# A nanobody against the helical face of an acyl carrier protein

The binder covers a largely hydrophobic, mostly helical surface on an acyl carrier protein from Rothia. Phenylalanines and other nonpolar side chains fill the middle, with an aspartate and a serine at one edge. All structures and binding effects described here are a model's predictions, plausible guesses that have not been measured.

Target sequence: MSLDQLKELLASYLPQGSQDLDPFSSIFDAGLDSMGAFLLLDDLAAAGYQIEFTDFVAHPTLQFLREATA

Starting nanobody: QVQLQESGGGLVQAGGSLRLSCAASGGTAIILALAWFRQAPGKAREFAAGIEVSDGSTDYEDSVKGRFTISRDNAKNTMYLQMNSLKPEDTAVYYCAAMALYYDDDDDRERYSIYWGKGTQVTVSS

Structure prediction before any mutation:
Amino acid sequence: MSLDQLKELLASYLPQGSQDLDPFSSIFDAGLDSMGAFLLLDDLAAAGYQIEFTDFVAHPTLQFLREATA
Amino acid sequence: QVQLQESGGGLVQAGGSLRLSCAASGGTAIILALAWFRQAPGKAREFAAGIEVSDGSTDYEDSVKGRFTISRDNAKNTMYLQMNSLKPEDTAVYYCAAMALYYDDDDDRERYSIYWGKGTQVTVSS
Repeated sequence: MSLDQLKELLASYLPQGSQDLDPFSSIFDAGLDSMGAFLLLDDLAAAGYQIEFTDFVAHPTLQFLREATA
Repeated sequence: QVQLQESGGGLVQAGGSLRLSCAASGGTAIILALAWFRQAPGKAREFAAGIEVSDGSTDYEDSVKGRFTISRDNAKNTMYLQMNSLKPEDTAVYYCAAMALYYDDDDDRERYSIYWGKGTQVTVSS
């Protein structure tokens, strides 16, 4: 998935949206809470991308998600 | 290290009810959220219901909304899923999940982790 597709997916889970989200910064620091993380990974699984939750919480960035969904 | 154990699964007829329990134990981790995921045969594991520990807010997958109710008992460190009006499409293995924050002494910082139970089978016959 592209950064734009991932940002669109993330927008509803972040208090200030996803437009200014740095690809290498923690999405948790941008305001993703634990429920949002569960729902984000569920959305990605529904799209056909099976990402290990432990891998995401260890590397909670757009860069990781872009690589994991390539 | 949080350990999660599910119970309450079984066989039930369509229209019936079950109550699942998830007991959390062990470790110094602070549990931030608890959820139920389910995996039907031949399908990916999917979110069913979740509860945020800090404010008690809940979220439900659309197909279970109004039929399933998640709750938590802080005193017993146990999460529940009340499943009413069960349908054959609810047949799945139900997994308890916990997102937690623990302090890593080696790195002198807090880390997010996720823990899974082993699952409990729910079978709904028509």

Residues are numbered sequentially along each chain, without an antibody numbering scheme, and every substitution is in the binder.

At the start, the binder's Ala35, Phe37, Phe47, Ala97, Met99 and Ile114 surround target Phe38, while Phe37, Ile114 and Trp116 cover target Phe53. Binder Ala33 and Glu52 meet the target's Asp33–Met35 edge, and binder Tyr112 lies against target Phe28 and Val57. This sequence is the initial working design, the best so far, against which each variant is compared.

## The three CDR loops

The first variant combines Gly50→Pro, Tyr112→Ser and Ser113→Asn, and the predicted effect is strongly negative. The model finds no reliable way to place it on the target. In the working design, Gly50 in CDR2 only grazes target Met35, and Ser113 in CDR3 has no steady partner. Serine at 112 would give up the ring that covers target Phe28 and Val57, and proline could strain the strand at 50, but the blame cannot be apportioned.

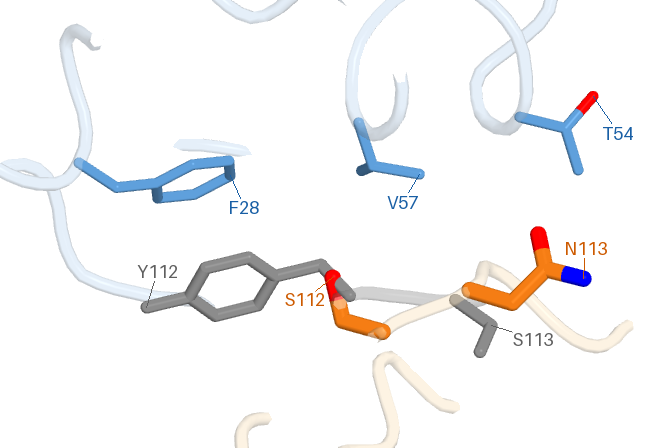
Tyr112→Ser and Ser113→Asn laid onto the earlier pose near target Phe28, Thr54 and Val57, with old side chains gray, new ones orange and target residues blue. Each close-up shows one of several predicted models, with close polar atoms joined by dashes; some don't hold up in repeat predictions, and the text doesn't count them.

Ser113→Pro alone is predicted to bind far worse, with no dependable pose. Since the serine has no lasting contact to lose, the cause is probably indirect. Proline restricts the backbone and removes an amide hydrogen, which may misplace its neighbors Tyr112 and Ile114, both of which touch the target.

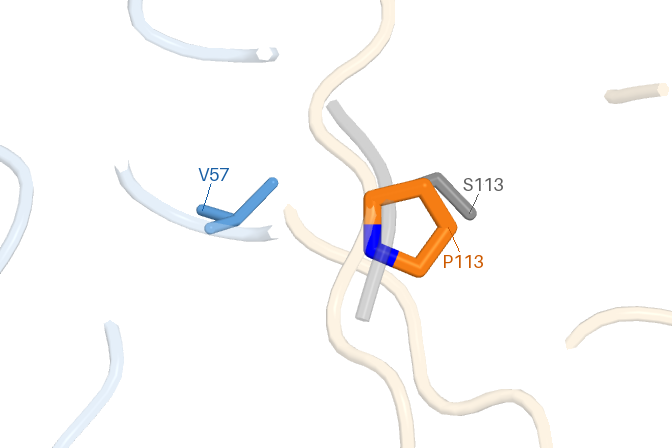
Ser113→Pro laid onto the earlier pose, with target Val57.

Leu32→Ile, Ala33→Tyr and Asp59→Ala together give a large predicted loss and leave the binding position uncertain. Beforehand, binder Leu32 brushes target Ser34, Ala33 rests directly on it, and Asp59 lies against target Met35. Tyrosine may be too bulky for the alanine's place, although either of the other substitutions could contribute.

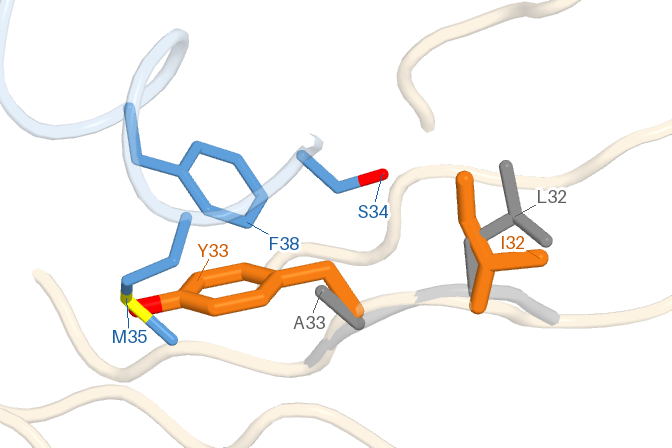
Ala33→Tyr and Leu32→Ile laid onto the earlier pose beside target Ser34, Met35 and Phe38.

Gly50→Thr is computed to be highly unfavorable, and no convincing complex forms in the model. The glycine's faint contact with target Met35 need not mean that there is space to fill. More likely, having no side chain here lets the methionine lie close to the binder, and a branched threonine gets in its way.

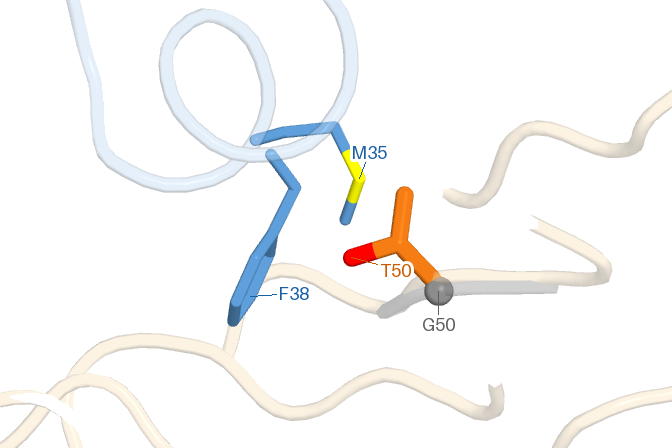
Gly50→Thr laid onto the earlier pose, next to target Met35 and Phe38.

## The edge at target Ser34

Ala33→Gly in CDR1 brings a large predicted gain. Where the alanine simply packed against target Ser34, the glycine forms a hydrogen bond to it through the backbone. Binder Met99 also shifts its packing, gaining target Phe28 and losing Phe38. Removing the methyl group apparently lets the main chain approach the serine closely enough for a polar interaction. This variant becomes the working design.

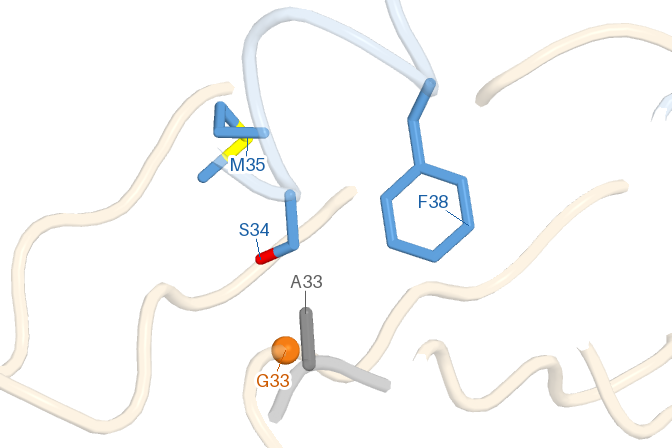
Ala33→Gly with target Ser34, Met35 and Phe38.

Glu52→Asn in CDR2 is predicted to be neutral. The glutamate hydrogen-bonds to the target's Ser34 side chain and to the backbone of Ser34 and Met35, but it sits close to the like charge of target Asp33. Asparagine replaces that repulsion with a hydrogen bond, still bonds to Ser34 and the Met35 backbone, and packs on Met35. However, the bond to the Ser34 backbone disappears, as does the one from binder Gly33. These changes seem to cancel, and Glu52 stays.

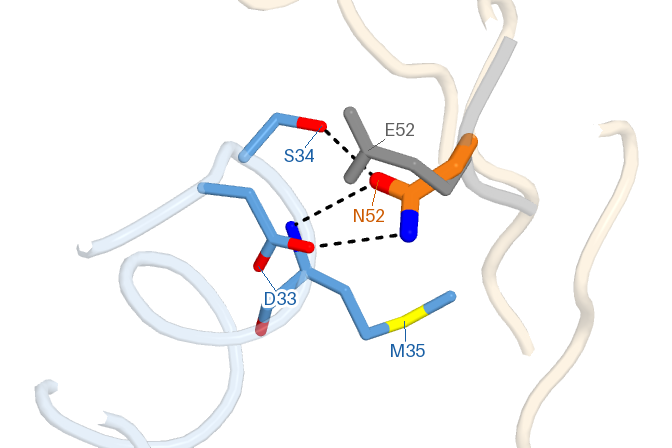
Glu52→Asn facing target Asp33, Ser34 and Met35.

## The hydrophobic patch of target Phe38, Phe28 and Val57

With Ala35→Phe, the predicted effect is strongly negative. The binder's alanine touches only target Phe38, whereas the new ring also reaches target Ser34 and Met35. At the same time, framework residue Phe47 loses its packing on target Met35 and Phe38. The ring seems to wedge into an already filled space, making its contacts at a neighbor's expense.

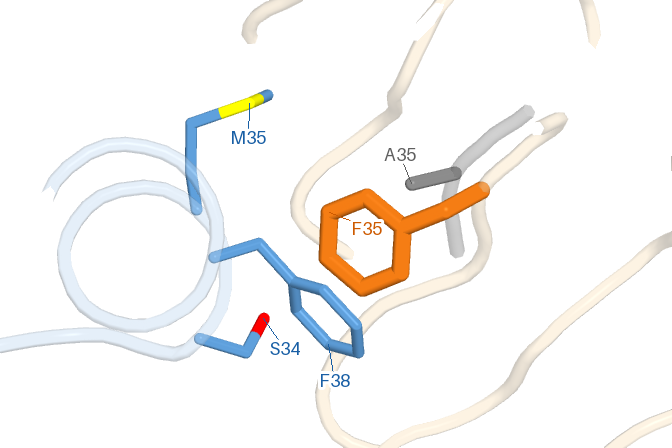
Ala35→Phe among target Ser34, Met35 and Phe38.

A variant carrying Ala35→Lys, Asp59→Thr and Tyr112→Phe is predicted to bind much worse, and the model cannot settle on a pose. Lysine would put a long, charged side chain against target Phe38, making it a plausible culprit. Threonine at 59, by target Met35, and phenylalanine at 112, by target Phe28, look milder, but this variant cannot establish their separate effects.

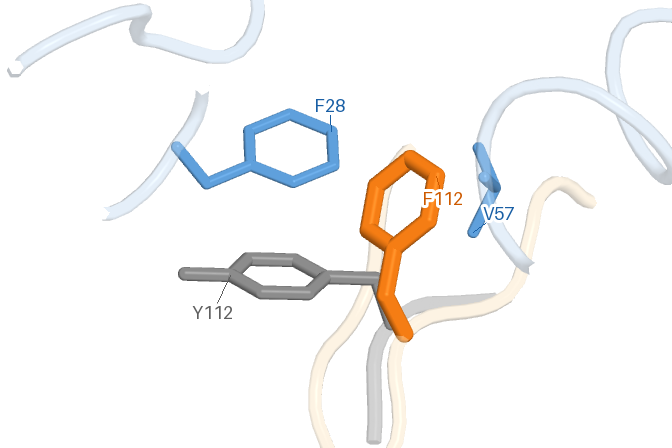
Tyr112→Phe laid onto the earlier pose near target Phe28 and Val57.

Tyr112→His is predicted to be beneficial. In the working design the tyrosine packs only on target Phe28, having lost its original contact with target Val57. Histidine reaches both. Its smaller ring may fit this end of the patch more closely while still offering a flat face to the phenylalanine. His112 joins Gly33 in the working design.

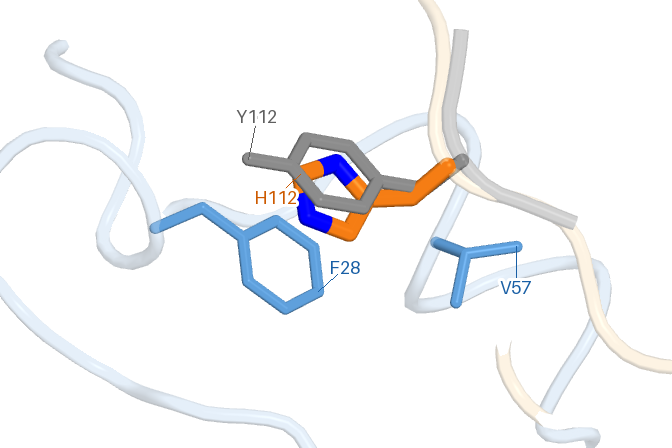
Tyr112→His with target Phe28 and Val57.

Ala29→Asp, Leu101→Lys and Ile114→His together are computed to be favorable. Binder positions 29 and 101 have no steady target contact before or after. At 114, isoleucine packs on target Phe38, Phe53 and Thr54, whereas histidine keeps Phe53, releases the other two and adds Val57. That is the visible change at the interface, but the new charges could act through loop shape or electrostatics, so the gain belongs to the set. All three are carried forward.

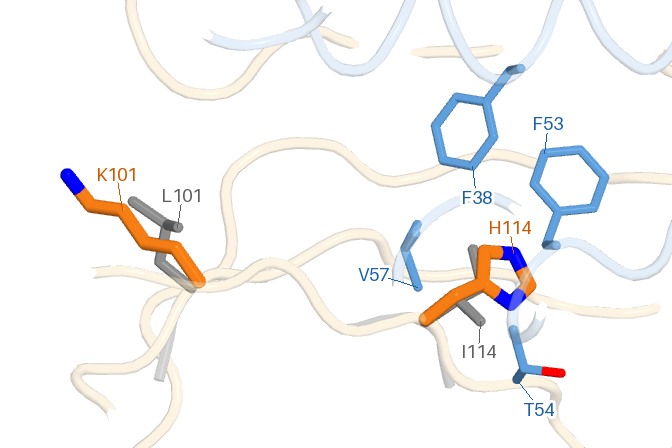
Ile114→His and Leu101→Lys, with target Phe38, Phe53, Thr54 and Val57.

Ala35→Leu produces a large predicted loss, with no trustworthy placement of the binder. Leucine is chemically a good partner for target Phe38, which the alanine touches. Its failure therefore suggests that size is the difficulty, as it appeared to be with phenylalanine.

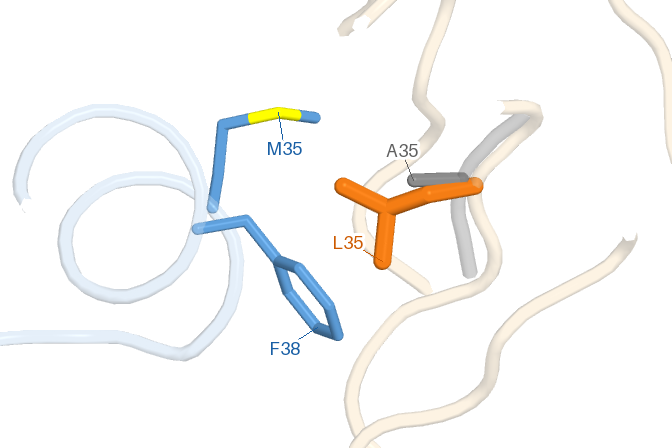
Ala35→Leu beside target Met35 and Phe38.

Ala35→Ile is likewise predicted to be highly deleterious, and its pose is unresolved. Isoleucine branches nearer the backbone than leucine does, yet the different shape does not help. Every larger residue tried here fares badly, consistent with a gap beside target Phe38 that holds little more than a methyl group.

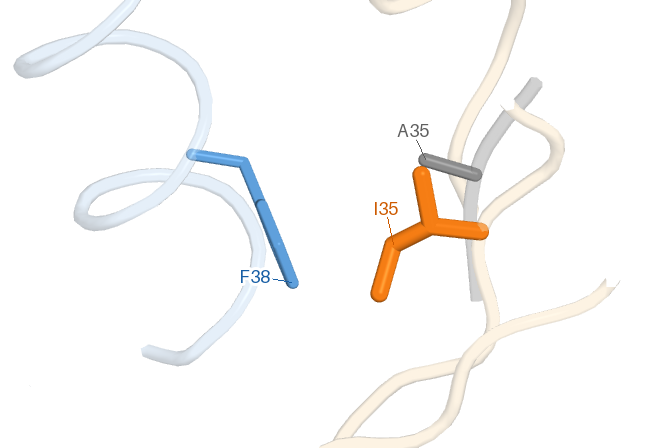
Ala35→Ile and target Phe38.

## The rim along target Asp33, Ser34 and Met35

Glu52→Asn, now made in the current working design, is predicted to bind far worse. The glutamate has the same hydrogen bonds to target Ser34 and Met35 as before, but this time the asparagine variant yields no reliable pose. The contacts do not explain the difference. The binder has since changed at 29, 101, 112 and 114, so a neutral prediction in one sequence need not transfer to another.

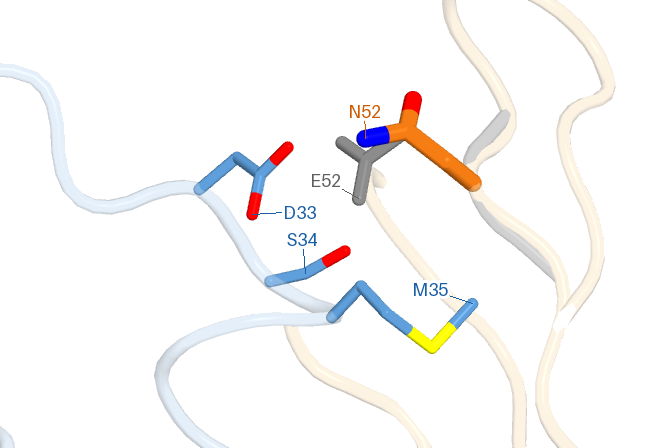
Glu52→Asn laid onto the earlier pose at target Asp33, Ser34 and Met35.

For Leu32→Phe, the predicted effect is negative and large. By now the binder's leucine forms a backbone hydrogen bond with target Ser34. Phenylalanine packs against the serine instead, and the bond is lost. Binder Ala97 gains packing on target Phe38, but evidently too little to compensate. The ring may displace the CDR1 backbone, trading a well-aimed polar interaction for contact with a residue that offers little hydrophobic surface.

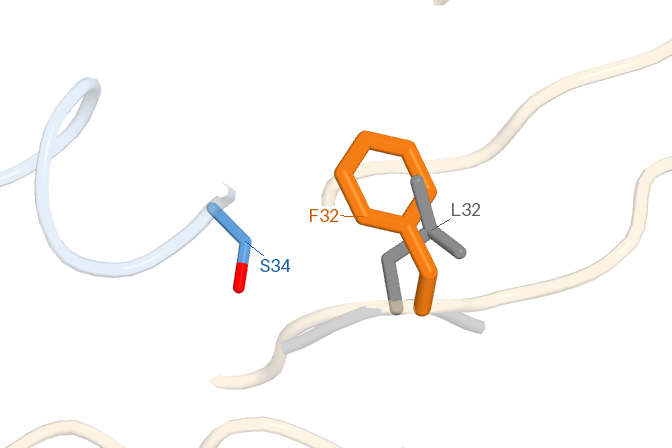
Leu32→Phe next to target Ser34.

Gly50→Tyr is computed to be strongly unfavorable, leaving no credible binding arrangement. An aromatic ring can pack well against methionine, but the glycine's light touch on target Met35 apparently leaves no room for one. The same reading fits threonine and the earlier proline-containing variant.

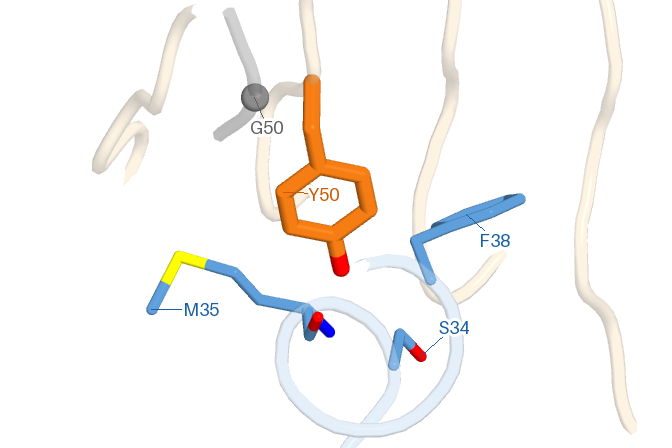
Gly50→Tyr near target Ser34, Met35 and Phe38.

## The center of the interface and its CDR2 border

Combining Asp59→Thr, Ala98→Leu and Met99→Glu gives a large predicted loss. In the working design, binder Met99 spans target Phe28, Ser34, Ala37, Phe38 and Val57, but glutamate retains only Ser34. Threonine at 59 just skims target Met35 and Leu39, where aspartate packed on Met35. Position 98 remains marginal to target Phe38, while binder Ala97 gains packing there. Replacing a flexible nonpolar side chain with a charge in a hydrophobic hollow is the likeliest cause, though it is not tested alone.

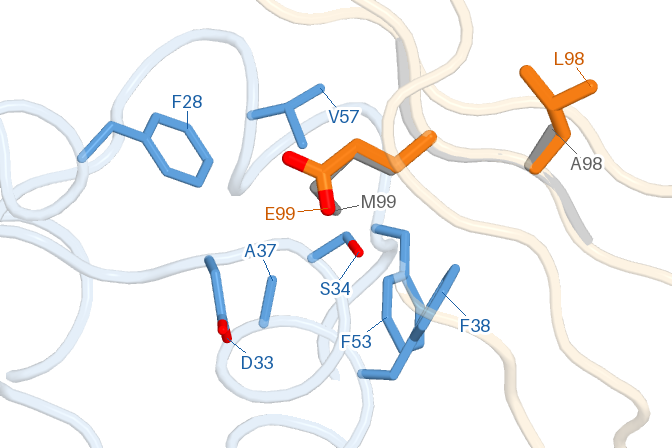
Met99→Glu and Ala98→Leu amid target Phe28, Ser34, Ala37, Phe38 and Val57.

Glu52→Tyr is predicted to be severely deleterious, with no well-defined complex. Like asparagine, tyrosine removes the charge near target Asp33, and again this brings no benefit. A carboxylate can accept hydrogen bonds from the exposed backbone amides at the start of a helix, here target Ser34 and Met35. A bulky phenol probably cannot reproduce that arrangement.

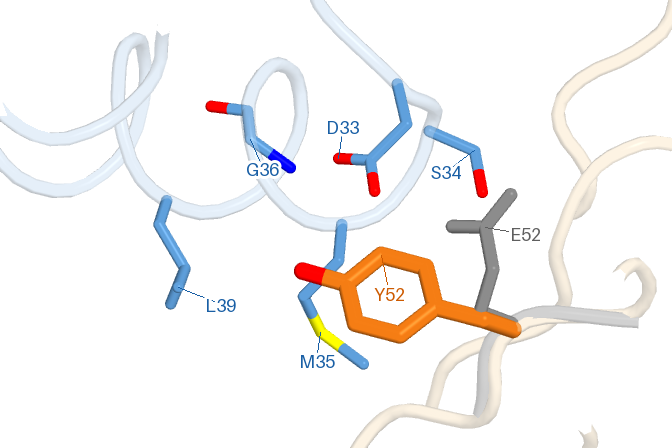
Glu52→Tyr laid onto the earlier pose along target Asp33, Ser34, Met35, Gly36 and Leu39.

Ala97→Met in CDR3 is predicted to bind much worse. The alanine only lightly touches target Phe38, whereas methionine packs on both Phe38 and Phe53, and binder His114 gains target Thr54. These added contacts do not account for the loss. The longer side chain may crowd the center, and the working design keeps alanine.

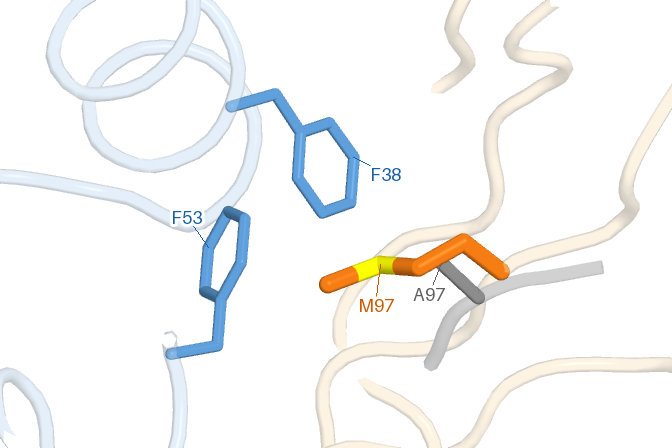
Ala97→Met with target Phe38 and Phe53.

## What this target wants from a binder

The best design overall carries Ala29→Asp, Ala33→Gly, Leu101→Lys, Tyr112→His and Ile114→His. It is predicted to bind far better than the starting nanobody, and its interface is modelled with confidence.

Final sequence: QVQLQESGGGLVQAGGSLRLSCAASGGTDIILGLAWFRQAPGKAREFAAGIEVSDGSTDYEDSVKGRFTISRDNAKNTMYLQMNSLKPEDTAVYYCAAMAKYYDDDDDRERHSHYWGKGTQVTVSS

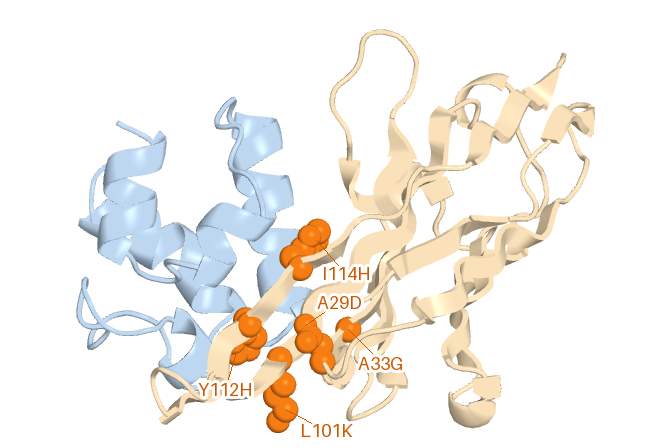
The whole final complex, with the target pale blue, the binder pale orange and the side chains that differ from the start as orange spheres.

Over the hydrophobic center, the predictions favor nonpolar cover. Binder Phe37 packs on target Phe38 and Phe53, Trp116 on Phe53, and Phe47 on Met35, Phe38, Leu39 and Asp42, with a backbone hydrogen bond to the last. These framework residues are never varied, so only their contacts argue for them. Binder Met99 bridges target Phe28, Ala37, Phe38 and Val57. Compact rings suit the Val57 end, with the evidence for binder His112 more direct than that for His114.

At the polar edge, the predictions favor a close backbone approach to target Ser34, provided by binder Leu32 and Gly33. They also favor Glu52 as a hydrogen-bond acceptor for target Ser34 and Met35, despite the nearby target Asp33. Binder Asp59 lies against Met35, but is never changed alone.

The predictions argue against enlarging binder Gly33, Ala35, Gly50 or Ala97, against aromatic rings at 32 and 52, against proline at 113, and more tentatively against a charge at 99. On this surface, small residues appear to let the larger ones and the backbone reach the target.